Mutating a nanobody against immunity protein 53

The target is immunity protein 53 of a polymorphic toxin system from Streptosporangiaceae.

Target sequence: MPVPPKQLKSLVEDEVDSHAYKHWPQLGEVTVRWRGSYGYLTGHWDDDEDDTGFPLARIEYLGSPEMWTFAIYQPSSDSYQESVLLNGRPVGTPNEALDCACTIHLAQTDDHTR

Starting nanobody, numbered sequentially along the chain: QVQLVESGGGLVQAGGSLRLSCAASGRTDSLRGYGWFRQAPGKEREFVAAIRRHSGRPYYADSVKGRFTISRDNAKNTVYLQMNSLKPEDTAVYYCAAGRLYIDGGEVKFTNTYWGQGTQVTVSS

Predicted structure:
């Protein structure tokens, strides 16, 4: 599998966090950790004092900046399950992956705000 | 509320070095980035450098890239600016900033921003 170039990694990090700022304001930051072709998206609560974060999704680079697979983080098994994006497609952009993951996980985090 | 206190400014000859520090105190858990801005007399405040609190990824203005290095120590809630190969054009009041860092249009931006009082840096020829 192709490995994303360093410049693309930096761009993805900036784009997903900026997208989260605009569309998911309950998240204070979204960060990406890289391993090979994989990027691991982690959300950080705006008021998270320990800065631990919450795993959101894994994306996999397919060789084009607009073509990434999507796997949703499953807390029950501490694993990632390959899935489709909100538009039903299995491949898309990192921001589309973020939207899908946040739609799923932020509904599950209602207890965090109690 | 967050308070930022800069230190390390001063007078230095061209070609010299200075290290600025900015210590954050108060409710720092919501901070996601730190930055340095500067304002020379008669000019608008301009971006110098920024760093993401969690990842440590730095950003630099073109005018300082390769000469300045931003770093942070999260345990101390402190950000640093190592300034090397200083030029008279670097003379300015340097301000620490902290808040929610994001990128818009290729530019570093902050929201919910706290500012320090500034520290004078003067580079003599």
């Amino acid at each position: 599998m192709p490995v994303p170039p360093k410049q693309l990694k930096s761009l993805v990090e900036d784009e997903v966090d900026s997208h989260a700022y605009k569309h998911w304001p309950q998240l204070g930051e979204v960060t990406v950790r890289w391993r090979g072709s994989y990027g691991y998206l982690t959300g950080h609560w705006d008021d998270d004092e320990d800065d631990t974060g919450f795993p959101l999704a894994r994306i996999e680079y397919l060789g084009s900046p607009e073509m990434w697979t999507f796997a949703i983080y499953q807390p029950s098994s501490d694993s990632y399950q390959e899935s489709v994006l909100l538009n039903g497609r299995p491949v898309g952009t990192p921001n589309e992956a973020l939207d899908c993951a946040c739609t799923i996980h932020l509904a599950q985090t209602d207890d965090h705000t109690r | 509320q967050v308070q930022l206190v800069e230190s390390g400014g001063g007078l230095v000859q061209a070609g010299g070095s200075l290290r600025l520090s900015c210590a954050a105190s108060g409710r720092t858990d919501s901070l996601r980035g730190y930055g340095w801005f500067r304002q020379a007399p008669g000019k608008e405040r301009e971006f110098v450098a920024a760093i993401r609190r969690h990842s440590g990824r730095p950003y630099y203005a073109d005018s300082v890239k390769g000469r300045f290095t931003i770093s942070r120590d999260n345990a101390k809630n402190t950000v640093y600016l190592q300034m090397n190969s200083l030029k008279p054009e670097d003379t300015a009041v340097y301000y620490c900033a902290a808040g929610r860092l994001y990128i818009d249009g290729g530019e570093v931006k902050f929201t919910n921003t706290y500012w320090g009082q500034g520290t004078q840096v003067t580079v003599s020829s």

Every structure and binding outcome here is a computer prediction, and none has been measured.

1. Q: What happens with D29->Y and S30->Y in the binder's CDR1, plus R100->L in CDR3? A: The mutant is predicted to bind worse than the starting design, which remains the baseline. The tyrosines pack against the target's acidic stretch at D46, D47 and E49. L100 still touches target Y21 but loses arginine's salt bridge to D17 and hydrogen bond to the G28 backbone. Binder R32 takes these over, giving up its bond to the target's W45 backbone. No single mutation can be blamed.

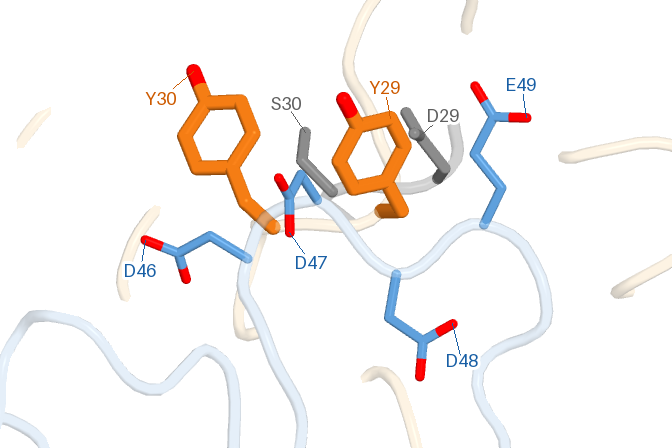
D29->Y and S30->Y beside target D46 to E49, with old side chains gray, new ones orange and target residues blue. In every panel, a dashed line is a polar contact in that particular model; a bond that most other predictions lack is treated as absent in the text.

2. Q: How does R57->H in CDR2 fare? A: It ranks far lower, with no reliable pose, and is dropped. R57 reaches a target helix, forming salt bridges with E13 and D14 and a hydrogen bond to the S10 backbone. Histidine is shorter and mostly neutral, so it probably cannot serve this acidic pair.

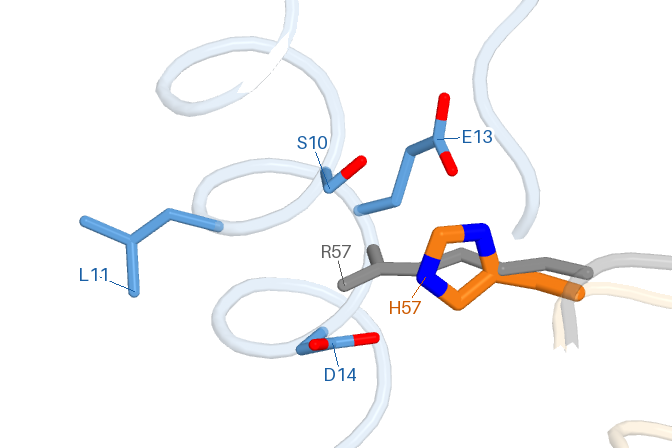
R57->H with target S10, E13 and D14.

3. Q: What does R100->F do alone? A: This is a much poorer predicted binder, and the baseline stands. The mutant cannot be placed with confidence. A phenyl ring could in principle pack on target Y21, as arginine does, but it can neither pair with D17 nor donate a hydrogen bond to the G28 backbone. Those polar roles appear to matter.

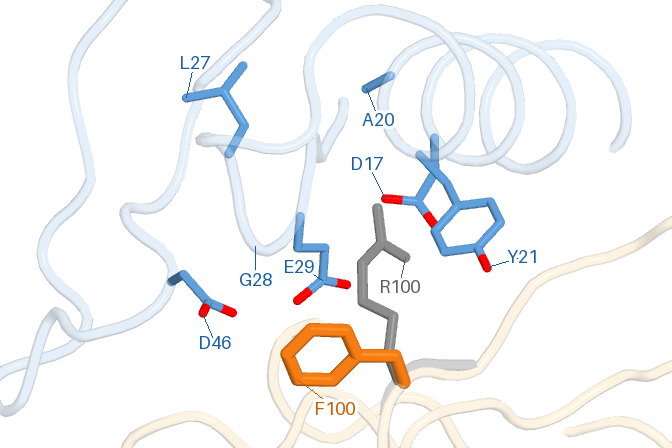
R100->F laid onto the baseline pose, with target D17, Y21 and G28.

4. Q: What about R52->Y in CDR2 with L101->I and Y102->D in CDR3? A: The combination is computed to be strongly unfavorable and is discarded. No dependable pose emerges. In the baseline, R52 forms salt bridges with target D14, D17 and E29, Y102 rests on target Y21, and L101 only grazes D17. Removing a positive charge and adding a negative one plausibly suits this acidic surface badly, though the effects cannot be separated.

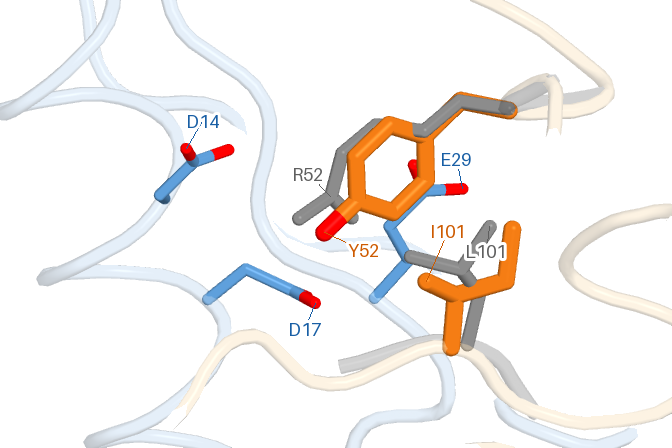
R52->Y and L101->I laid onto the baseline pose, with target D14, D17 and E29.

5. Q: How does the binder respond to R32->D in CDR1? A: It is predicted to bind far worse, so R32 stays. The arginine lies against target G28 and E29 and hydrogen-bonds to the W45 backbone. The mutant has no trustworthy pose, perhaps because a short, negative side chain cannot fill that space and is repelled by nearby carboxylates.

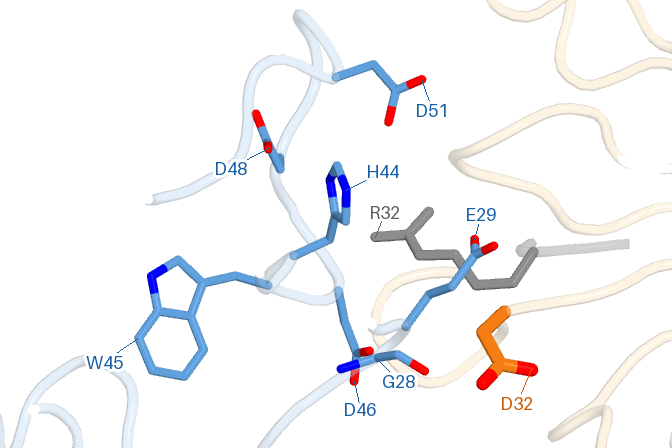
R32->D with target G28, E29, W45 and D46.

6. Q: What follows from R57->K in CDR2? A: The mutant ranks higher and becomes the baseline. Lysine keeps the salt bridges to target E13 and D14 and the bond to the S10 backbone, and adds a hydrogen bond to the S10 side chain. Nearby, binder H54 gains a backbone hydrogen bond to target E29, while R52 trades its salt bridge there for packing. Unlike histidine, lysine retains charge and reach, and its compact tip may fit better than arginine's.

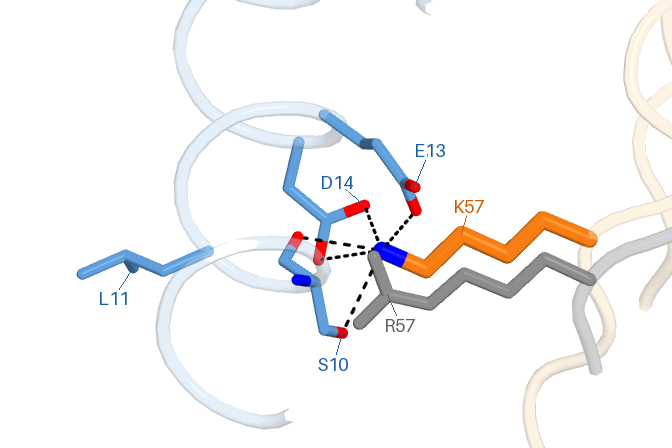
R57->K with target S10, E13 and D14.

7. Q: What is the effect of R53->P in CDR2? A: It ranks about level with the baseline and is not adopted. A salt bridge to target D51 gives way to packing on target E29. Either the new contact compensates or that salt bridge contributes little.

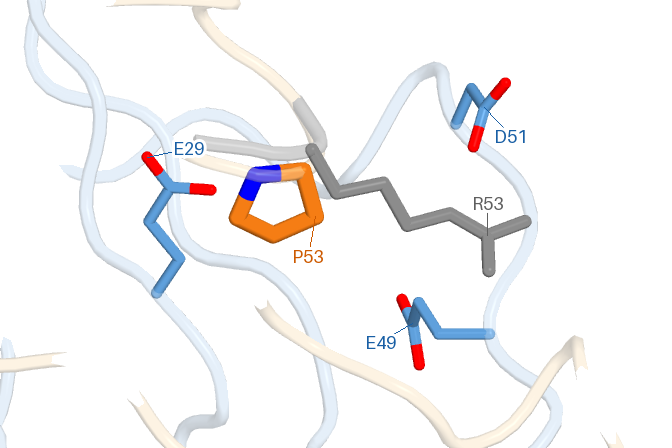
R53->P with target E29, E49 and D51.

8. Q: Where do S30->K, Y59->F and R100->H, one in each CDR, leave the design? A: It is a far poorer predicted binder, and the baseline is kept. The pose becomes uncertain. S30 only brushes target D46, but Y59 hydrogen-bonds to target D14 through a hydroxyl that phenylalanine lacks. R100 bonds to the target backbone at L27 and G28, which histidine may not reach. Either loss could contribute.

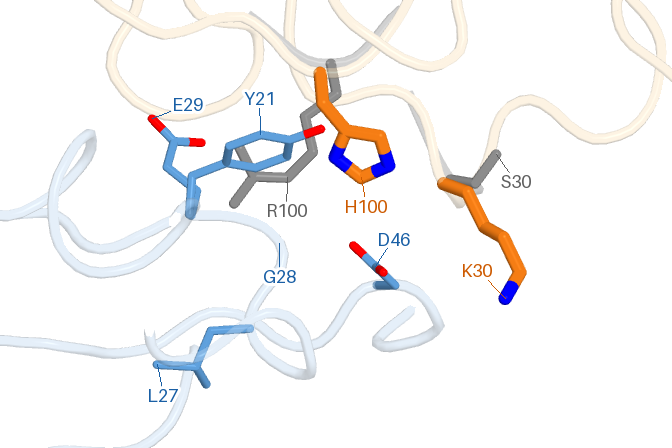
R100->H and S30->K with target Y21, L27, G28 and D46.

9. Q: What does Y102->G in CDR3 do? A: It is computed to be highly unfavorable and is set aside. Tyrosine packs on Y21 of the target helix, whereas glycine makes only a glancing contact with S18. Binder R100 also loses its hold on target G28, and new polar contacts from binder R32 and T111 do not make up the difference. The ring may both cover Y21 and steady CDR3.

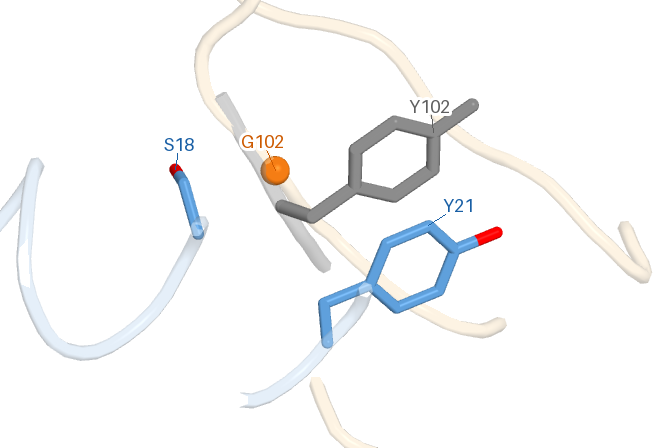
Y102->G with target S18 and Y21.

10. Q: How do H54->P and K57->S in CDR2 fare with T111->I in CDR3? A: The mutant ranks much lower, leaving the baseline unchanged. It has no convincing pose. H54 packs on target E29, H44 and D51 and bonds to E29 through its backbone, which proline may disturb since it lacks an amide hydrogen. Serine cannot replace K57's salt bridges, and isoleucine adds bulk where T111 meets target Y21. Their separate costs are unknown.

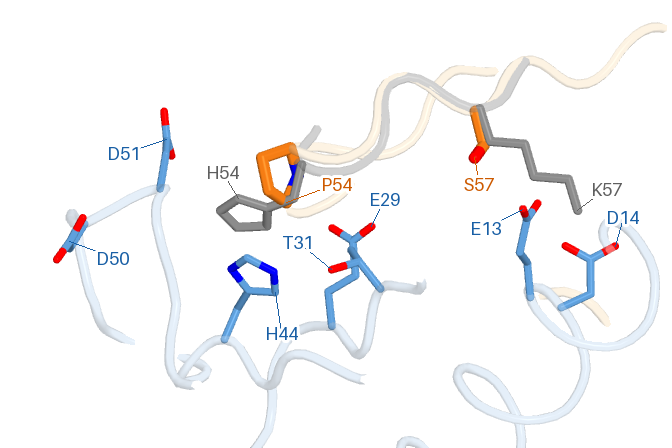
H54->P and K57->S laid onto the baseline pose, with target E13, D14, E29 and H44.

11. Q: What happens with Y59->Q alone in CDR2? A: It is predicted to bind worse, and Y59 is retained. Tyrosine both packs on target D14 and hydrogen-bonds to it, while glutamine hardly reaches it. Binder R100's contacts with target G28 also disappear. A polar group alone seems insufficient, and the rigid ring probably holds the hydroxyl in position.

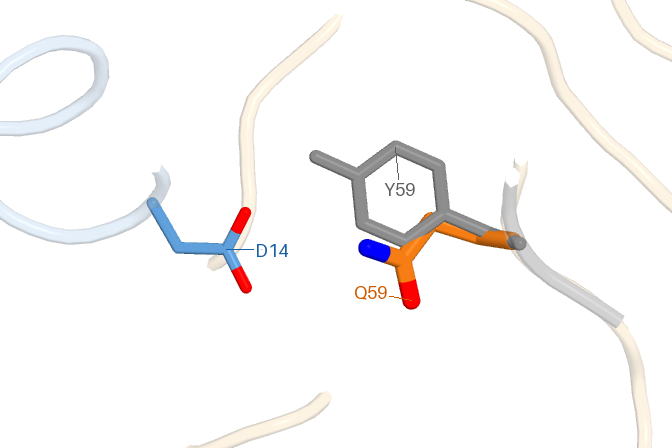
Y59->Q with target D14.

12. Q: And H54->F in CDR2? A: This is a better predicted binder and the new baseline. Phenylalanine packs on the same target residues, E29, H44 and D51, and keeps the backbone hydrogen bond to E29. The contacts therefore do not explain the gain, though a larger, less polar ring may bury more favorably against these strands.

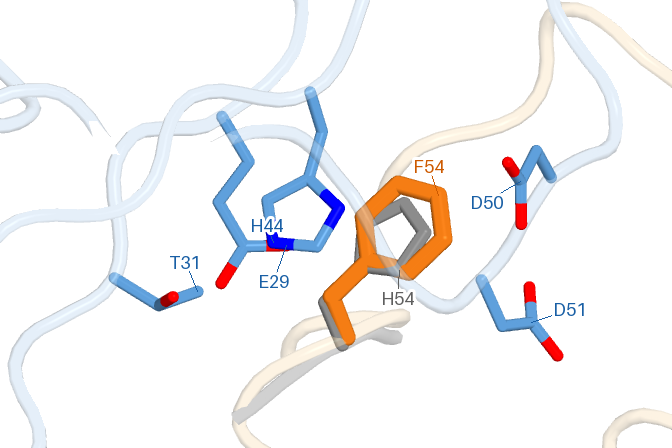
H54->F with target E29, H44 and D51.

13. Q: What comes of D29->E in CDR1 with K57->Y and Y59->Q in CDR2? A: The set is computed to be very unfavorable and is not carried forward. No pose is predicted with confidence. Glutamate preserves the binder's negative charge beside target E49, tyrosine removes the charge that pairs with target E13 and D14, and Y59->Q already ranks lower alone. Weakening the grip on D14 from both CDR2 positions is a plausible cause.

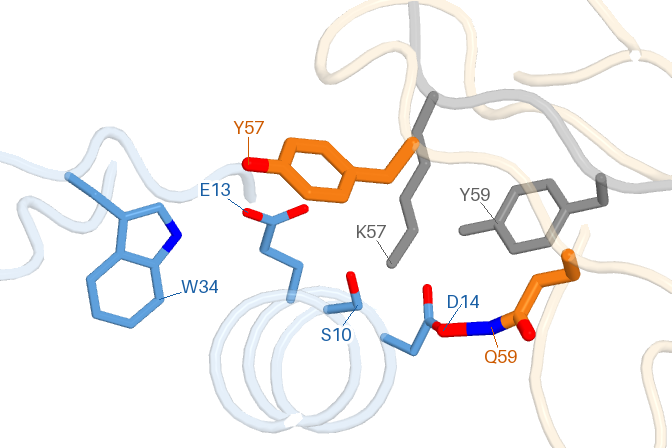
K57->Y and Y59->Q with target S10, E13 and D14.

14. Q: What about K57->F in CDR2 with Y102->W and T111->S in CDR3? A: The mutant is predicted to bind much worse, so the baseline holds. Its placement is unreliable. Phenylalanine cannot make lysine's salt bridges or its hydrogen bonds to target S10, and the other mutations alter side chains that pack on target Y21. The lost charge is a natural suspect given R57->H, but this mutant does not isolate it.

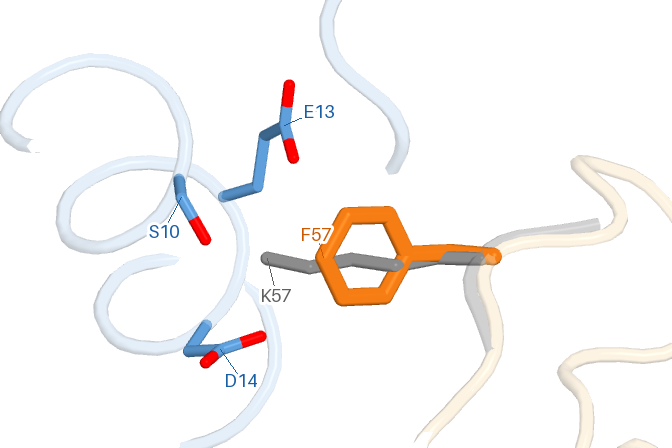
K57->F laid onto the baseline pose, with target S10, E13 and D14.

15. Q: What does Y102->W do by itself? A: Predicted binding is essentially unchanged, and the baseline keeps Y102. Tryptophan packs on target Y21 just as tyrosine does. Together with the glycine result, this suggests that the position needs a sizable ring but gains nothing from a larger one. It also points to the other mutations as the likelier trouble in mutant 14.

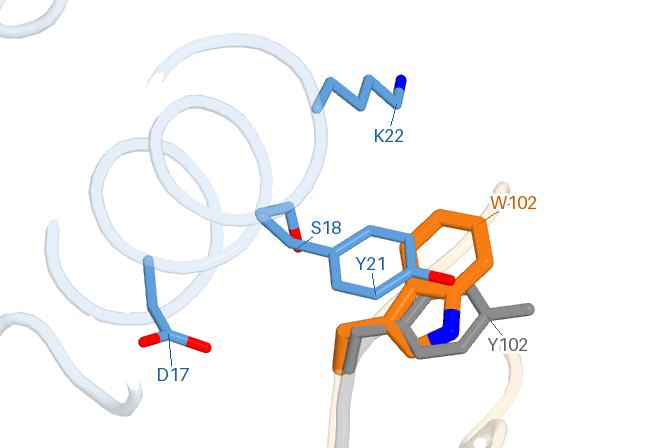
Y102->W with target S18, Y21 and K22.

16. Q: How does D29->S in CDR1 fare? A: The mutation is computed to be favorable and joins the baseline. Aspartate sits close to the like charge of target E49. Serine still packs there and hydrogen-bonds to target D47, while binder R27 gains a salt bridge to D47 and binder S30 packs against it. Removing the repulsion probably lets CDR1 settle against the acidic loop.

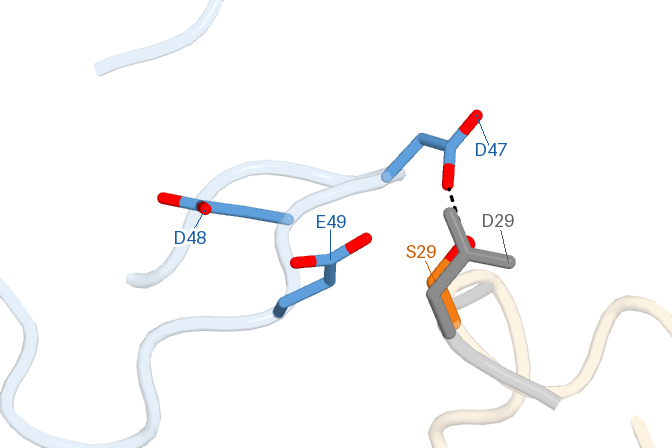
D29->S with target D47, D48 and E49.

17. Q: With S29 in place, what does F54->H do? A: It ranks lower, and F54 stays. Either ring makes the same contacts with target E29, H44 and D51. Elsewhere, binder R100 loses a salt bridge to target D17 and gains a bond to the L27 backbone. The local contacts again offer no explanation, but the preference for phenylalanine agrees with mutant 12.

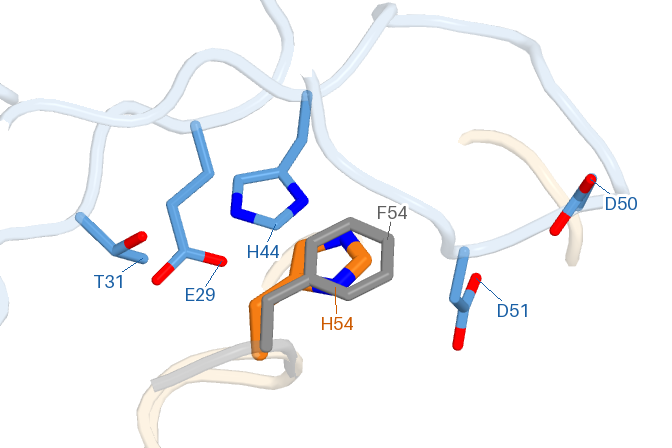
F54->H with target E29, H44 and D51.

18. Q: What results from R32->Y in CDR1 with I103->V and T111->A in CDR3? A: The mutant is predicted to bind better and becomes the baseline. Y32 keeps arginine's packing on target G28 and D46 and its bond to the D46 backbone, and now packs on W45 instead of hydrogen-bonding to it. Though smaller, V103 still contacts target D14 and S18, and A111 still touches Y21. Binder R100 gains a bond to the target's L27 backbone, while binder R27, S29 and S30 lose their contacts with D47. No one mutation earns the credit, but position 32 evidently need not be positive.

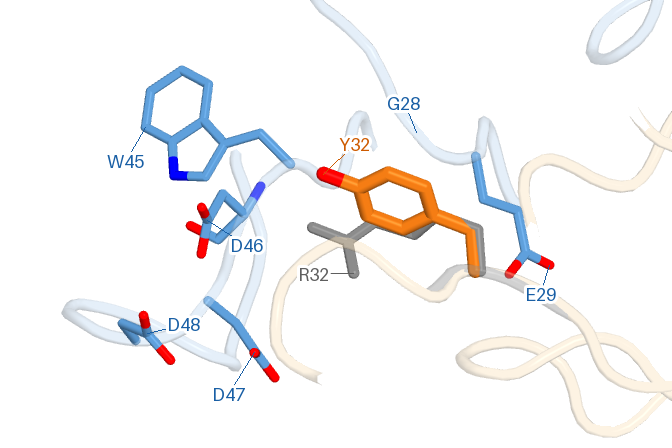
R32->Y with target G28, W45 and D46.

The best design overall is mutant 18, which carries D29->S, R32->Y, H54->F, R57->K, I103->V and T111->A. It ranks far higher than the start, with a confidently predicted interface.

Final sequence: QVQLVESGGGLVQAGGSLRLSCAASGRTSSLYGYGWFRQAPGKEREFVAAIRRFSGKPYYADSVKGRFTISRDNAKNTVYLQMNSLKPEDTAVYYCAAGRLYVDGGEVKFANTYWGQGTQVTVSS

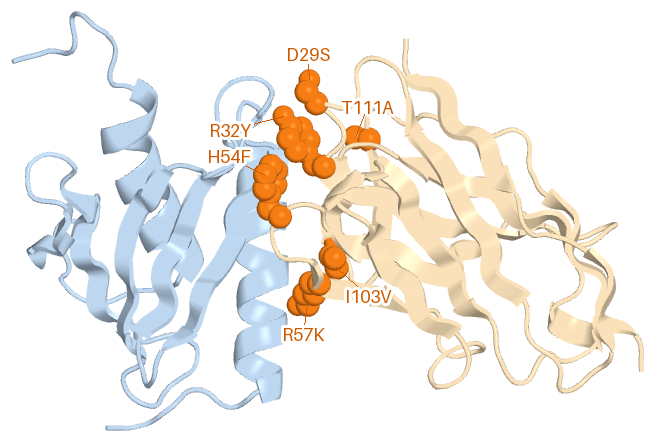
The final complex, with the target pale blue, the binder pale orange and side chains that differ from the start as orange spheres.

Against this target, the predictions favor long, positive side chains facing the acidic helix. Binder K57 pairs with target E13 and D14, R52 with D14 and D17, and R100 with D17 while also bonding to the backbone of L27 and G28. Positions 57 and 100 are supported by single mutations, whereas R52 is changed only in combination.

The modelled interface also favors rings around these charges: tyrosine at binder 59 for target D14, tyrosine or tryptophan at 102 for target Y21, and phenylalanine at 54 for target E29 and H44, with binder S55 adding hydrogen bonds to E29. Beside the target's acidic loop, a small neutral serine is preferred to aspartate at binder 29. Tyrosine suits 32, at least in the company of V103 and A111.

The predictions disfavor negative charge at binder 29 or 32, replacing the positive side chains at 57 or 100 with uncharged ones, and removing the rings at 59 or 102.